Interviewer: The target is a winged helix-turn-helix domain-containing protein from Enterobacterales: MSPIEEIRFGEWRLYPALRLLLHRETAVQLTTRAFDVLLELIRAEGEPLSKDMLLTRVWGNEVVEENNLQAQISAIRRVLGKDRNLIVTEFGHGYRFAGILHHPSSSSSPQASPLVQSSALLTPLLGRG

The starting binder is a nanobody, numbered sequentially rather than by an antibody scheme: QVQLVESGGGVVQPGRSLRLSCAASGSTSRIVAMGWYRQAPGKQRELVASIIIGLGSTNYADSVKGRFTISRDNSKNTMYLQMNSLKPEDTAVYYCYAFALYRDPGGDYETETYWGQGTQVTVSS

Backbone model:
């Protein structure tokens, strides 16, 4: 049985497969869309994602306005509270995640740079990817 | 340690309903989330529905939203999945899961995921 993927940043833990976000030991609520937006930003690992990229990746084939994305960003920031600066607006370009990410394993000891990663970890039970 | 036992699977015609049950026993006080995954032959496991303990909030895969309802009976440590308007694409082995959080002696948190053995749901056209 493979372990559930865990992503850590600061005092937060995110479990994509369980759609669970913890602050310390406490579960924190996000809507489905807010969770998906946060996850896309985290998986971009500090690279900005344009508004159009986020709309396409999270809403897919749906035609939605940019104010729906802005509402999700605001909801994420509200949940993050004092850590709201982890979601950075790149004016004219989109949004990015500015936090330092940790994957709890000995081979992935905390990295000095969140932009340096090895995403080659096999997740055979989740996403084939 | 947590033990999960699913029941309620079977073979049904499209449009019919089934109700799955997941009974949890053992050290259940550490569970922070429970839910259902399913796996069709040759496909990856996918989330069907989840409930976060404490908050009570529920989440559903888009493909089952409006048709499936997750619920919980705290007095019996039992979680249910009501599956209405079943379709052939709902055919899969359904797994109950529980996700638990342990405080280790060093003050950090270790995680544990418990899975049931699965119950087959077959929707034949």
């Amino acid at each position: 049985m493979s372990p559930i993927e865990e992503i850590r940043f600061g005092e937060w833990r995110l479990y994509p497969a369980l759609r669970l976000l913890l602050h310390r030991e406490t579960a924190v609520q996000l809507t489905t869309r807010a969770f998906d937006v946060l996850l896309e930003l985290i998986r971009a690992e500090g690279e900005p994602l344009s508004k159009d990229m986020l709309l396409t990746r999270v809403w897919g084939n749906e035609v939605v306005e940019e104010n729906n994305l802005q509402a999700q960003i605001s909801a994420i920031r509200r949940v993050l509270g004092k850590d709201r600066n982890l979601i950075v607006t790149e004016f004219g370009h989109g949004y990015r995640f500015a936090g330092i990410l940790h994957h709890p394993s000995s081979s992935s000891s905390p990295q000095a740079s969140p932009l340096v990663q090895s995403s080659a970890l096999l997740t055979p039970l989740l996403g084939r990817g | 340690q947590v033990q999960l036992v699913e029941s309620g699977g079977g073979v049904v015609q499209p449009g019919r309903s089934l109700r799955l049950s997941c009974a949890a026993s053992g050290s259940t006080s550490r569970i922070v989330a429970m839910g259902w995954y399913r796996q069709a032959p040759g496909k990856q496991r996918e989330l069907v529905a989840s409930i976060i303990i404490g908050l009570g909030s529920t989440n559903y895969a888009d493909s089952v939203k409006g048709r499936f309802t997750i619920s919980r009976d705290n007095s019996k440590n039992t979680m249910y999945l009501q599956m209405n308007s079943l379709k052939p694409e709902d055919t899969a082995v359904y797994y109950c899961y529980a996700f638990a959080l342990y405080r280790d002696p060093g003050g950090d948190y270790e995680t544990e995921t418990y899975w049931g053995q699965g119950t087959q749901v077959t929707v034949s056209s």

Where is the site?

Designer: The binder's CDR3 loop covers target Tyr15, Leu18 and Leu20 and reaches the charged Arg8, Arg13 and Glu25. CDR2 meets target Leu20 and Ala27 through Gln29, and the framework also touches. Every structure and outcome here is computed, and none is measured.

Interviewer: The first round puts glutamate in place of binder Tyr109, which hydrogen-bonds to target Glu25 and, through its backbone, Arg13. In what direction, if any, does binding move?

Designer: Downward, by prediction. Glutamate gains a salt bridge with target Arg13 but sits near Glu25, which probably repels it. The binder shifts, losing contacts with target Ala17 and Arg19. The starting design remains the incumbent, our best so far.

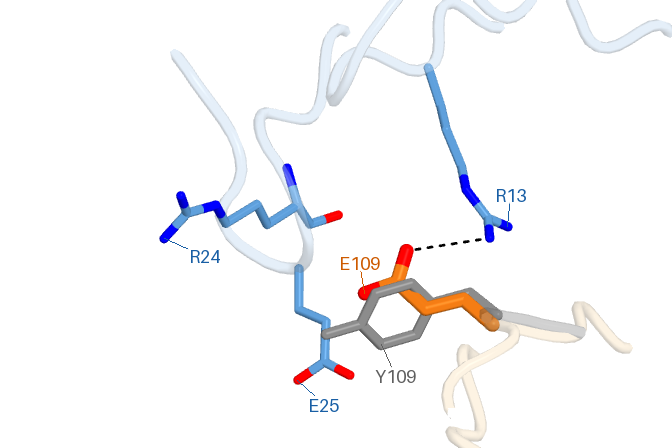
Glutamate (orange) in place of binder Tyr109 (gray, overlaid), with target Arg13, Arg24 and Glu25 (blue). Here and below, any dashes link polar atoms that lie close in one sampled model; a bond that most other predictions lack is treated as absent in the text.

Interviewer: Binder Asp108 forms salt bridges with target Arg8 and Arg13, while binder Tyr109 and Thr111 touch target Glu25 and Tyr15. Can I order tyrosine in place of Asp108, arginine in place of Tyr109 and aspartate in place of Thr111 without losing binding?

Designer: No, predicted binding drops. No reliable pose emerges, and no single substitution can be blamed.

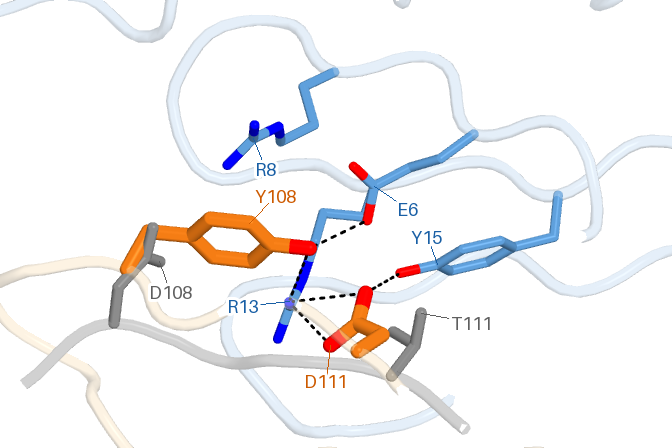
Aspartate and tyrosine in place of binder Thr111 and Asp108, with target Glu6, Arg8, Arg13 and Tyr15.

Interviewer: Would lysine alone in place of that salt-bridging Asp108 bind less well than the incumbent?

Designer: No, about as well in the prediction, so the incumbent stays. The pose shifts and lysine finds no lasting partner, suggesting those bridges are dispensable.

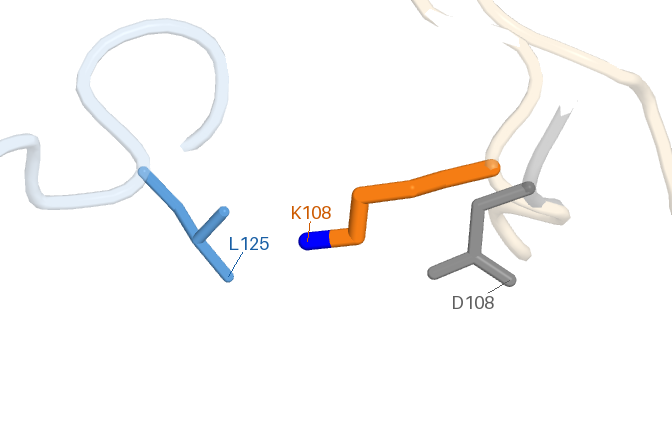
Lysine in place of binder Asp108, with target Leu125.

Interviewer: Binder Phe99 rests against target Tyr15, Leu18 and Leu20. Is tyrosine in its place harmful or helpful?

Designer: Harmful, the prediction suggests, and the binder's placement becomes uncertain. This greasy patch may have no room for an added hydroxyl.

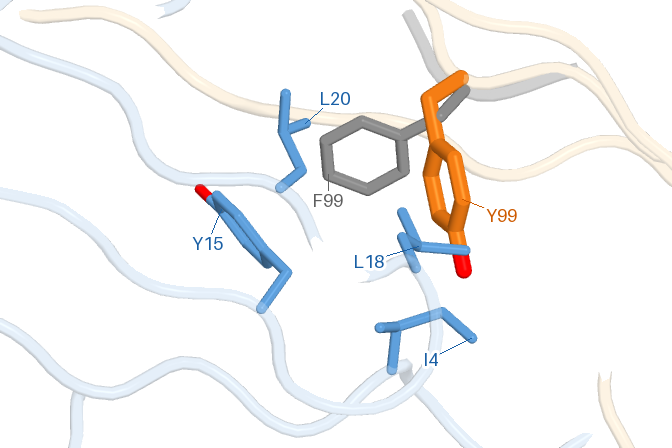
Tyrosine in place of binder Phe99, with target Tyr15, Leu18 and Leu20.

Interviewer: Binder Ser57 touches target Gln29. What does tyrosine in its place do?

Designer: It weakens predicted binding. Tyrosine still touches Gln29, but binder Leu55 loses target Val28 and Gln29, perhaps crowded out by the ring.

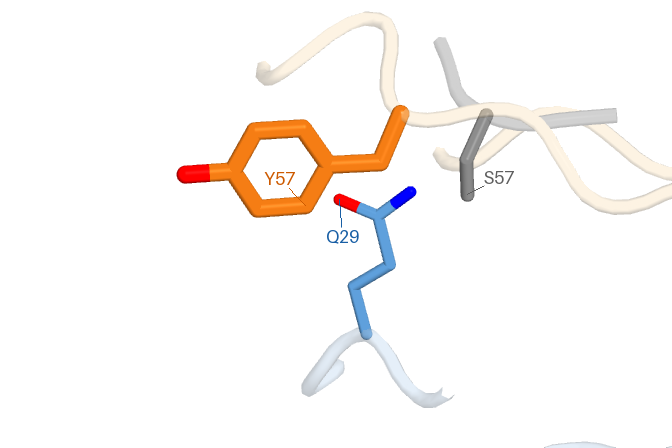
Tyrosine in place of binder Ser57, with target Gln29.

Interviewer: Binder Val32 grazes target Leu20, binder Phe99 covers the greasy patch, and binder Asp108 pairs with the arginines. Do isoleucine, tryptophan and proline in their respective places make a better binder?

Designer: No, a worse one by prediction, with no dependable pose. Tryptophan may be too bulky, but its effect isn't isolated.

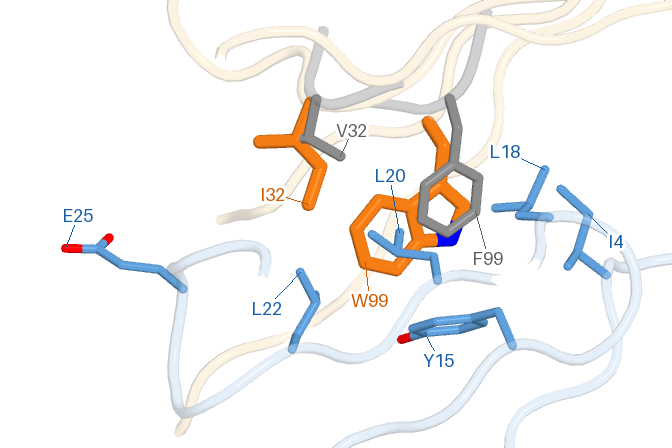
Tryptophan and isoleucine in place of binder Phe99 and Val32, with target Tyr15, Leu18, Leu20 and Leu22.

Interviewer: Which way, if any, does binding move with aspartate in place of binder Val32, beside target Leu20?

Designer: Downward, as modelled. The pose is unresolved, but a charge beside leucine plausibly sheds water without gaining a partner.

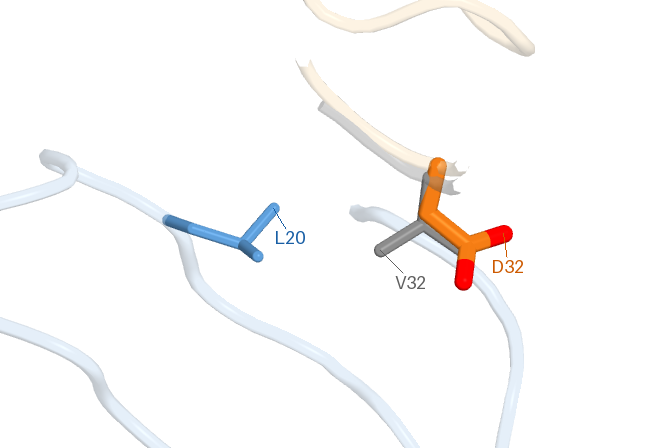
Aspartate in place of binder Val32, with target Leu20.

Interviewer: Can I safely order leucine in place of binder Phe99, which lies on target Tyr15, Leu18 and Leu20?

Designer: Yes, predicted binding improves greatly, making this the incumbent. Leucine keeps only Tyr15, and the binder resettles, trading some contacts for others. Binder Val32 reaches target Leu22, binder Tyr37 moves to target Ile4, and binder Asn59 hydrogen-bonds to target Ala17's backbone. The smaller side chain probably permits a better overall fit.

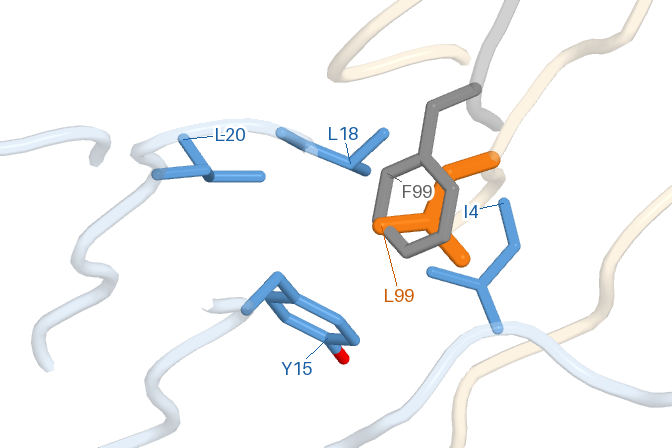
Leucine in place of binder Phe99, with target Ile4, Tyr15, Leu18 and Leu20.

Interviewer: Binder Leu55 lies along target Ala27, Val28 and Gln29. Would glutamine in its place bind less well?

Designer: Yes, less well, as computed. Glutamine hydrogen-bonds to Ala27's backbone and keeps Gln29, but loses Val28 as the pose shifts. The bond seemingly doesn't repay the lost nonpolar contact.

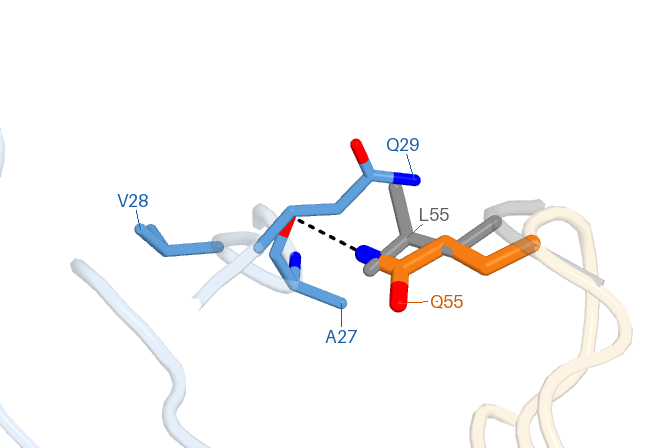
Glutamine in place of binder Leu55, with target Ala27, Val28 and Gln29.

Interviewer: Binder Leu99 touches target Tyr15; binder Tyr109 meets target Arg13, Arg24 and Glu25; binder Thr111 meets target Glu6 and Arg13. Are phenylalanine, proline and asparagine in their respective places harmful or helpful?

Designer: Very harmful, by prediction. Phenylalanine regains target Leu18 and Leu20, but the pose shifts and the contacts gained with leucine disappear. Proline, lacking an amide hydrogen, loses the backbone bond to Arg13, while asparagine still bonds to Glu6. The blame may be shared.

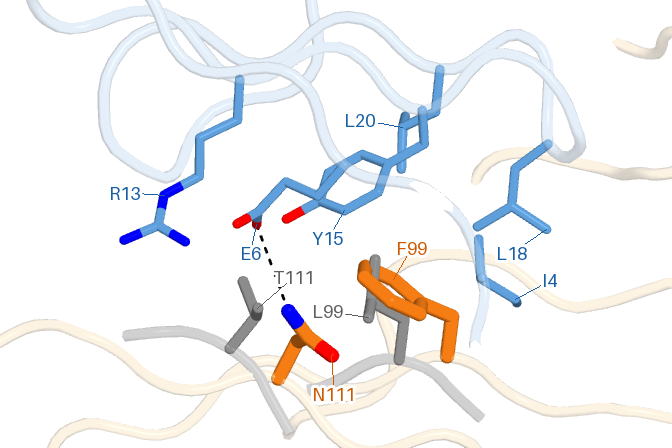
Phenylalanine and asparagine in place of binder Leu99 and Thr111, with target Glu6, Tyr15, Leu18 and Leu20.

Interviewer: Binder Ser50 hydrogen-bonds to target Leu18's backbone, binder Tyr97 touches target Ile4 and Leu18, and binder Leu101 touches target Glu25. What do lysine, phenylalanine and glutamine in their respective places do?

Designer: They sharply weaken predicted binding, leaving no trustworthy pose. Lysine may not fit serine's space, though the substitutions can't be separated.

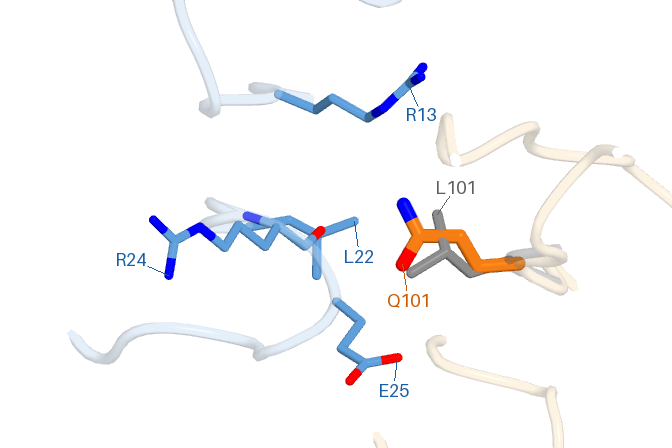
Glutamine in place of binder Leu101, with target Leu22, Arg24 and Glu25.

Interviewer: Does phenylalanine in place of binder Tyr109, which leans on target Arg24 and Glu25, make a better binder?

Designer: No, it's predicted to be much the same, and isn't kept. The Glu25 contact and backbone bond to target Arg13 persist, so the hydroxyl seems optional.

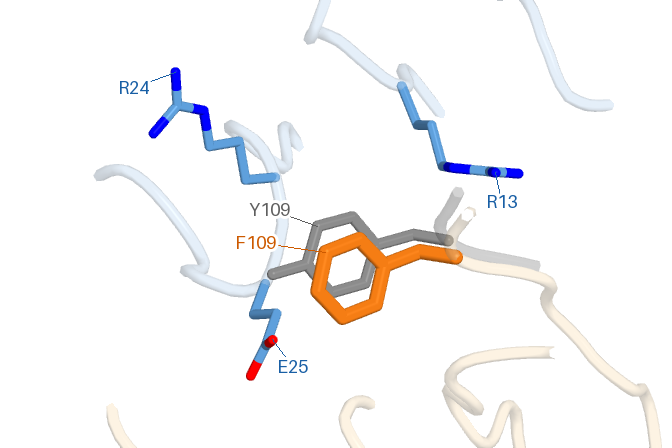
Phenylalanine in place of binder Tyr109, with target Arg13, Arg24 and Glu25.

Interviewer: Binder Leu55 spans target Ala27 through Gln29, while binder Asn59 and Thr111 hydrogen-bond to target Ala17 and Glu6. Which way, if any, do methionine, isoleucine and asparagine in their respective places move binding?

Designer: Steeply downward, as modelled. Methionine misses target Val28, isoleucine touches target Leu18 and Arg19 but forfeits the Ala17 bond, and asparagine bonds to target Glu6 and Tyr15. The lost bond may matter, but nothing isolates it.

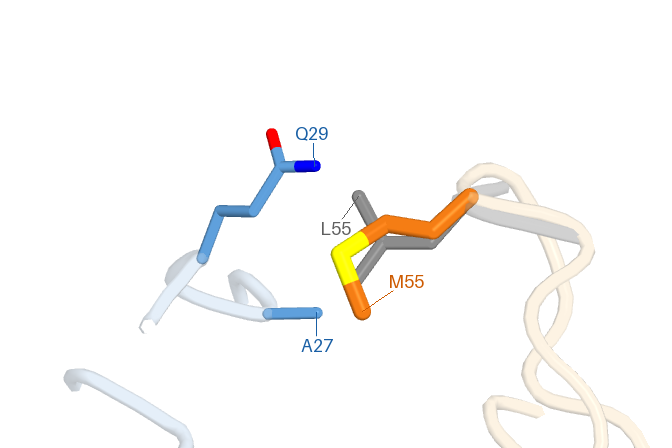
Methionine in place of binder Leu55, with target Ala27 and Gln29.

Interviewer: Binder Tyr97 contacts target Ile4 and Leu18. Can I order threonine in its place without losing binding?

Designer: Yes, binding is expected to improve, and it joins Leu99 in the incumbent. Threonine only brushes Ile4, but binder Ser50 and Leu99 now nestle against Leu18, and binder Tyr109 hydrogen-bonds to target Glu25. Removing bulk apparently lets neighbours close in.

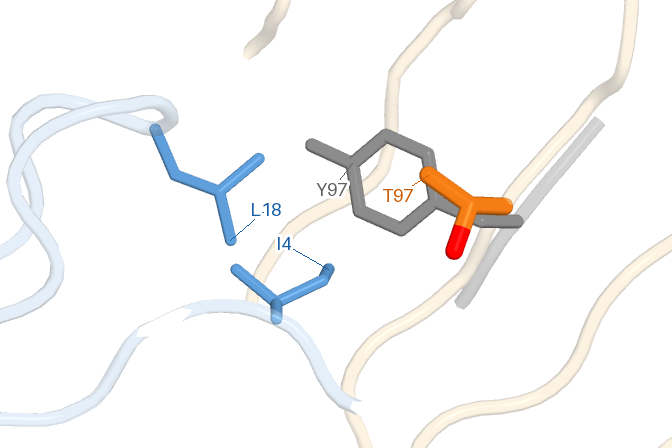
Threonine in place of binder Tyr97, with target Ile4 and Leu18.

Interviewer: Binder Asp108 now has no stable partner. Would glutamate in its place bind less well?

Designer: No, about as well by prediction, probably because it finds none either. The incumbent stands.

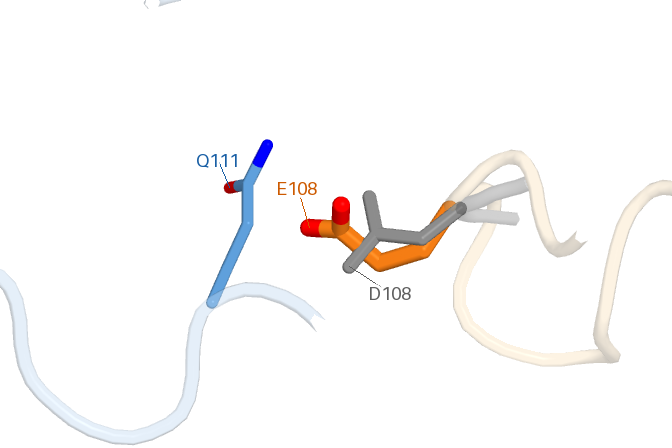
Glutamate in place of binder Asp108, with target Gln111.

Interviewer: Binder Arg103 just grazes target Glu25. Is lysine in its place harmful or helpful?

Designer: Neither, as computed, so arginine stays. Lysine makes no lasting contact, but there was seemingly little to lose.

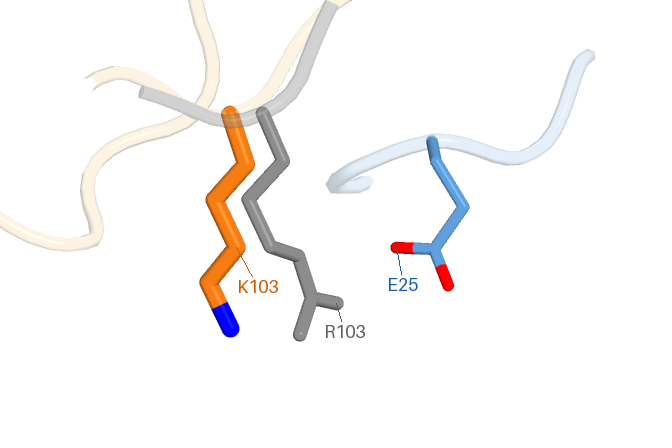
Lysine in place of binder Arg103, with target Glu25.

Interviewer: Binder Ser57 skims target Gln29, binder Asp108 is unpartnered, and binder Tyr109 meets target Arg13, Arg24 and Glu25. What do asparagine, glutamate and tryptophan in their respective places do?

Designer: They strengthen predicted binding, and all enter the incumbent. In a shifted pose, asparagine hydrogen-bonds to Gln29, and tryptophan covers Arg24 and Glu25 while keeping the backbone bond to Arg13. Glutamate stays free and is neutral alone, so the other two are likelier contributors.

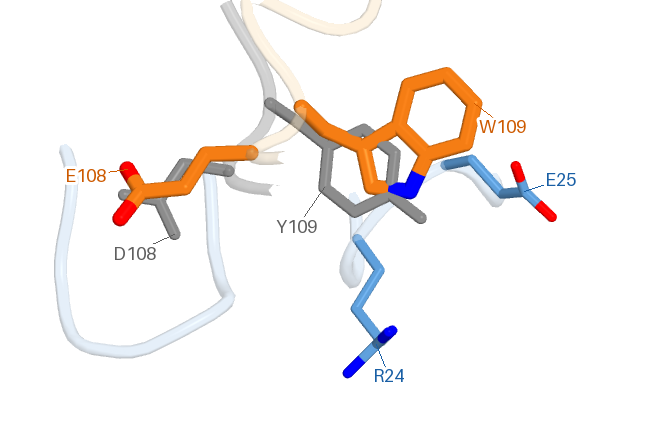
Tryptophan and glutamate in place of binder Tyr109 and Asp108, with target Arg24 and Glu25.

Interviewer: Which design is best overall?

Designer: That one, carrying Asn57, Thr97, Leu99, Glu108 and Trp109. Its interface is confidently modelled, and it is predicted to bind far better than the start: QVQLVESGGGVVQPGRSLRLSCAASGSTSRIVAMGWYRQAPGKQRELVASIIIGLGNTNYADSVKGRFTISRDNSKNTMYLQMNSLKPEDTAVYYCTALALYRDPGGEWETETYWGQGTQVTVSS

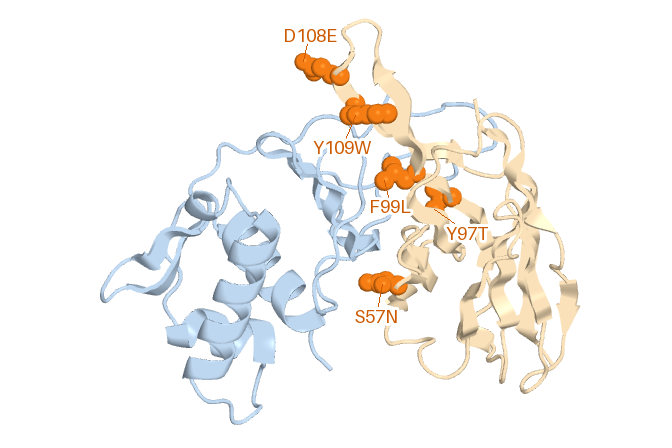
The final complex, with the target pale blue, the binder pale orange and the substituted side chains as orange spheres.

Interviewer: What does this target want from a binder?

Designer: The predictions favor modest bulk facing target Ile4, Tyr15 and Leu18: leucine at binder position 99 above all, and threonine at 97. Aromatic rings there make more contacts themselves but seem to spoil the wider fit.

At binder 109 they favor an aromatic against target Glu25, with a backbone able to bond to target Arg13. The best design also sets binder Leu55 against target Ala27, with hydrogen bonds from binder Asn57, Asn59 and Thr111 to target Gln29, Ala17 and Glu6, though each bond's worth is uncertain. Binder positions 103 and 108 look tolerant.

On the binder, the predictions disfavor negative charge at 32 or 109, glutamine at 55, tyrosine at 57 and aromatics at 99.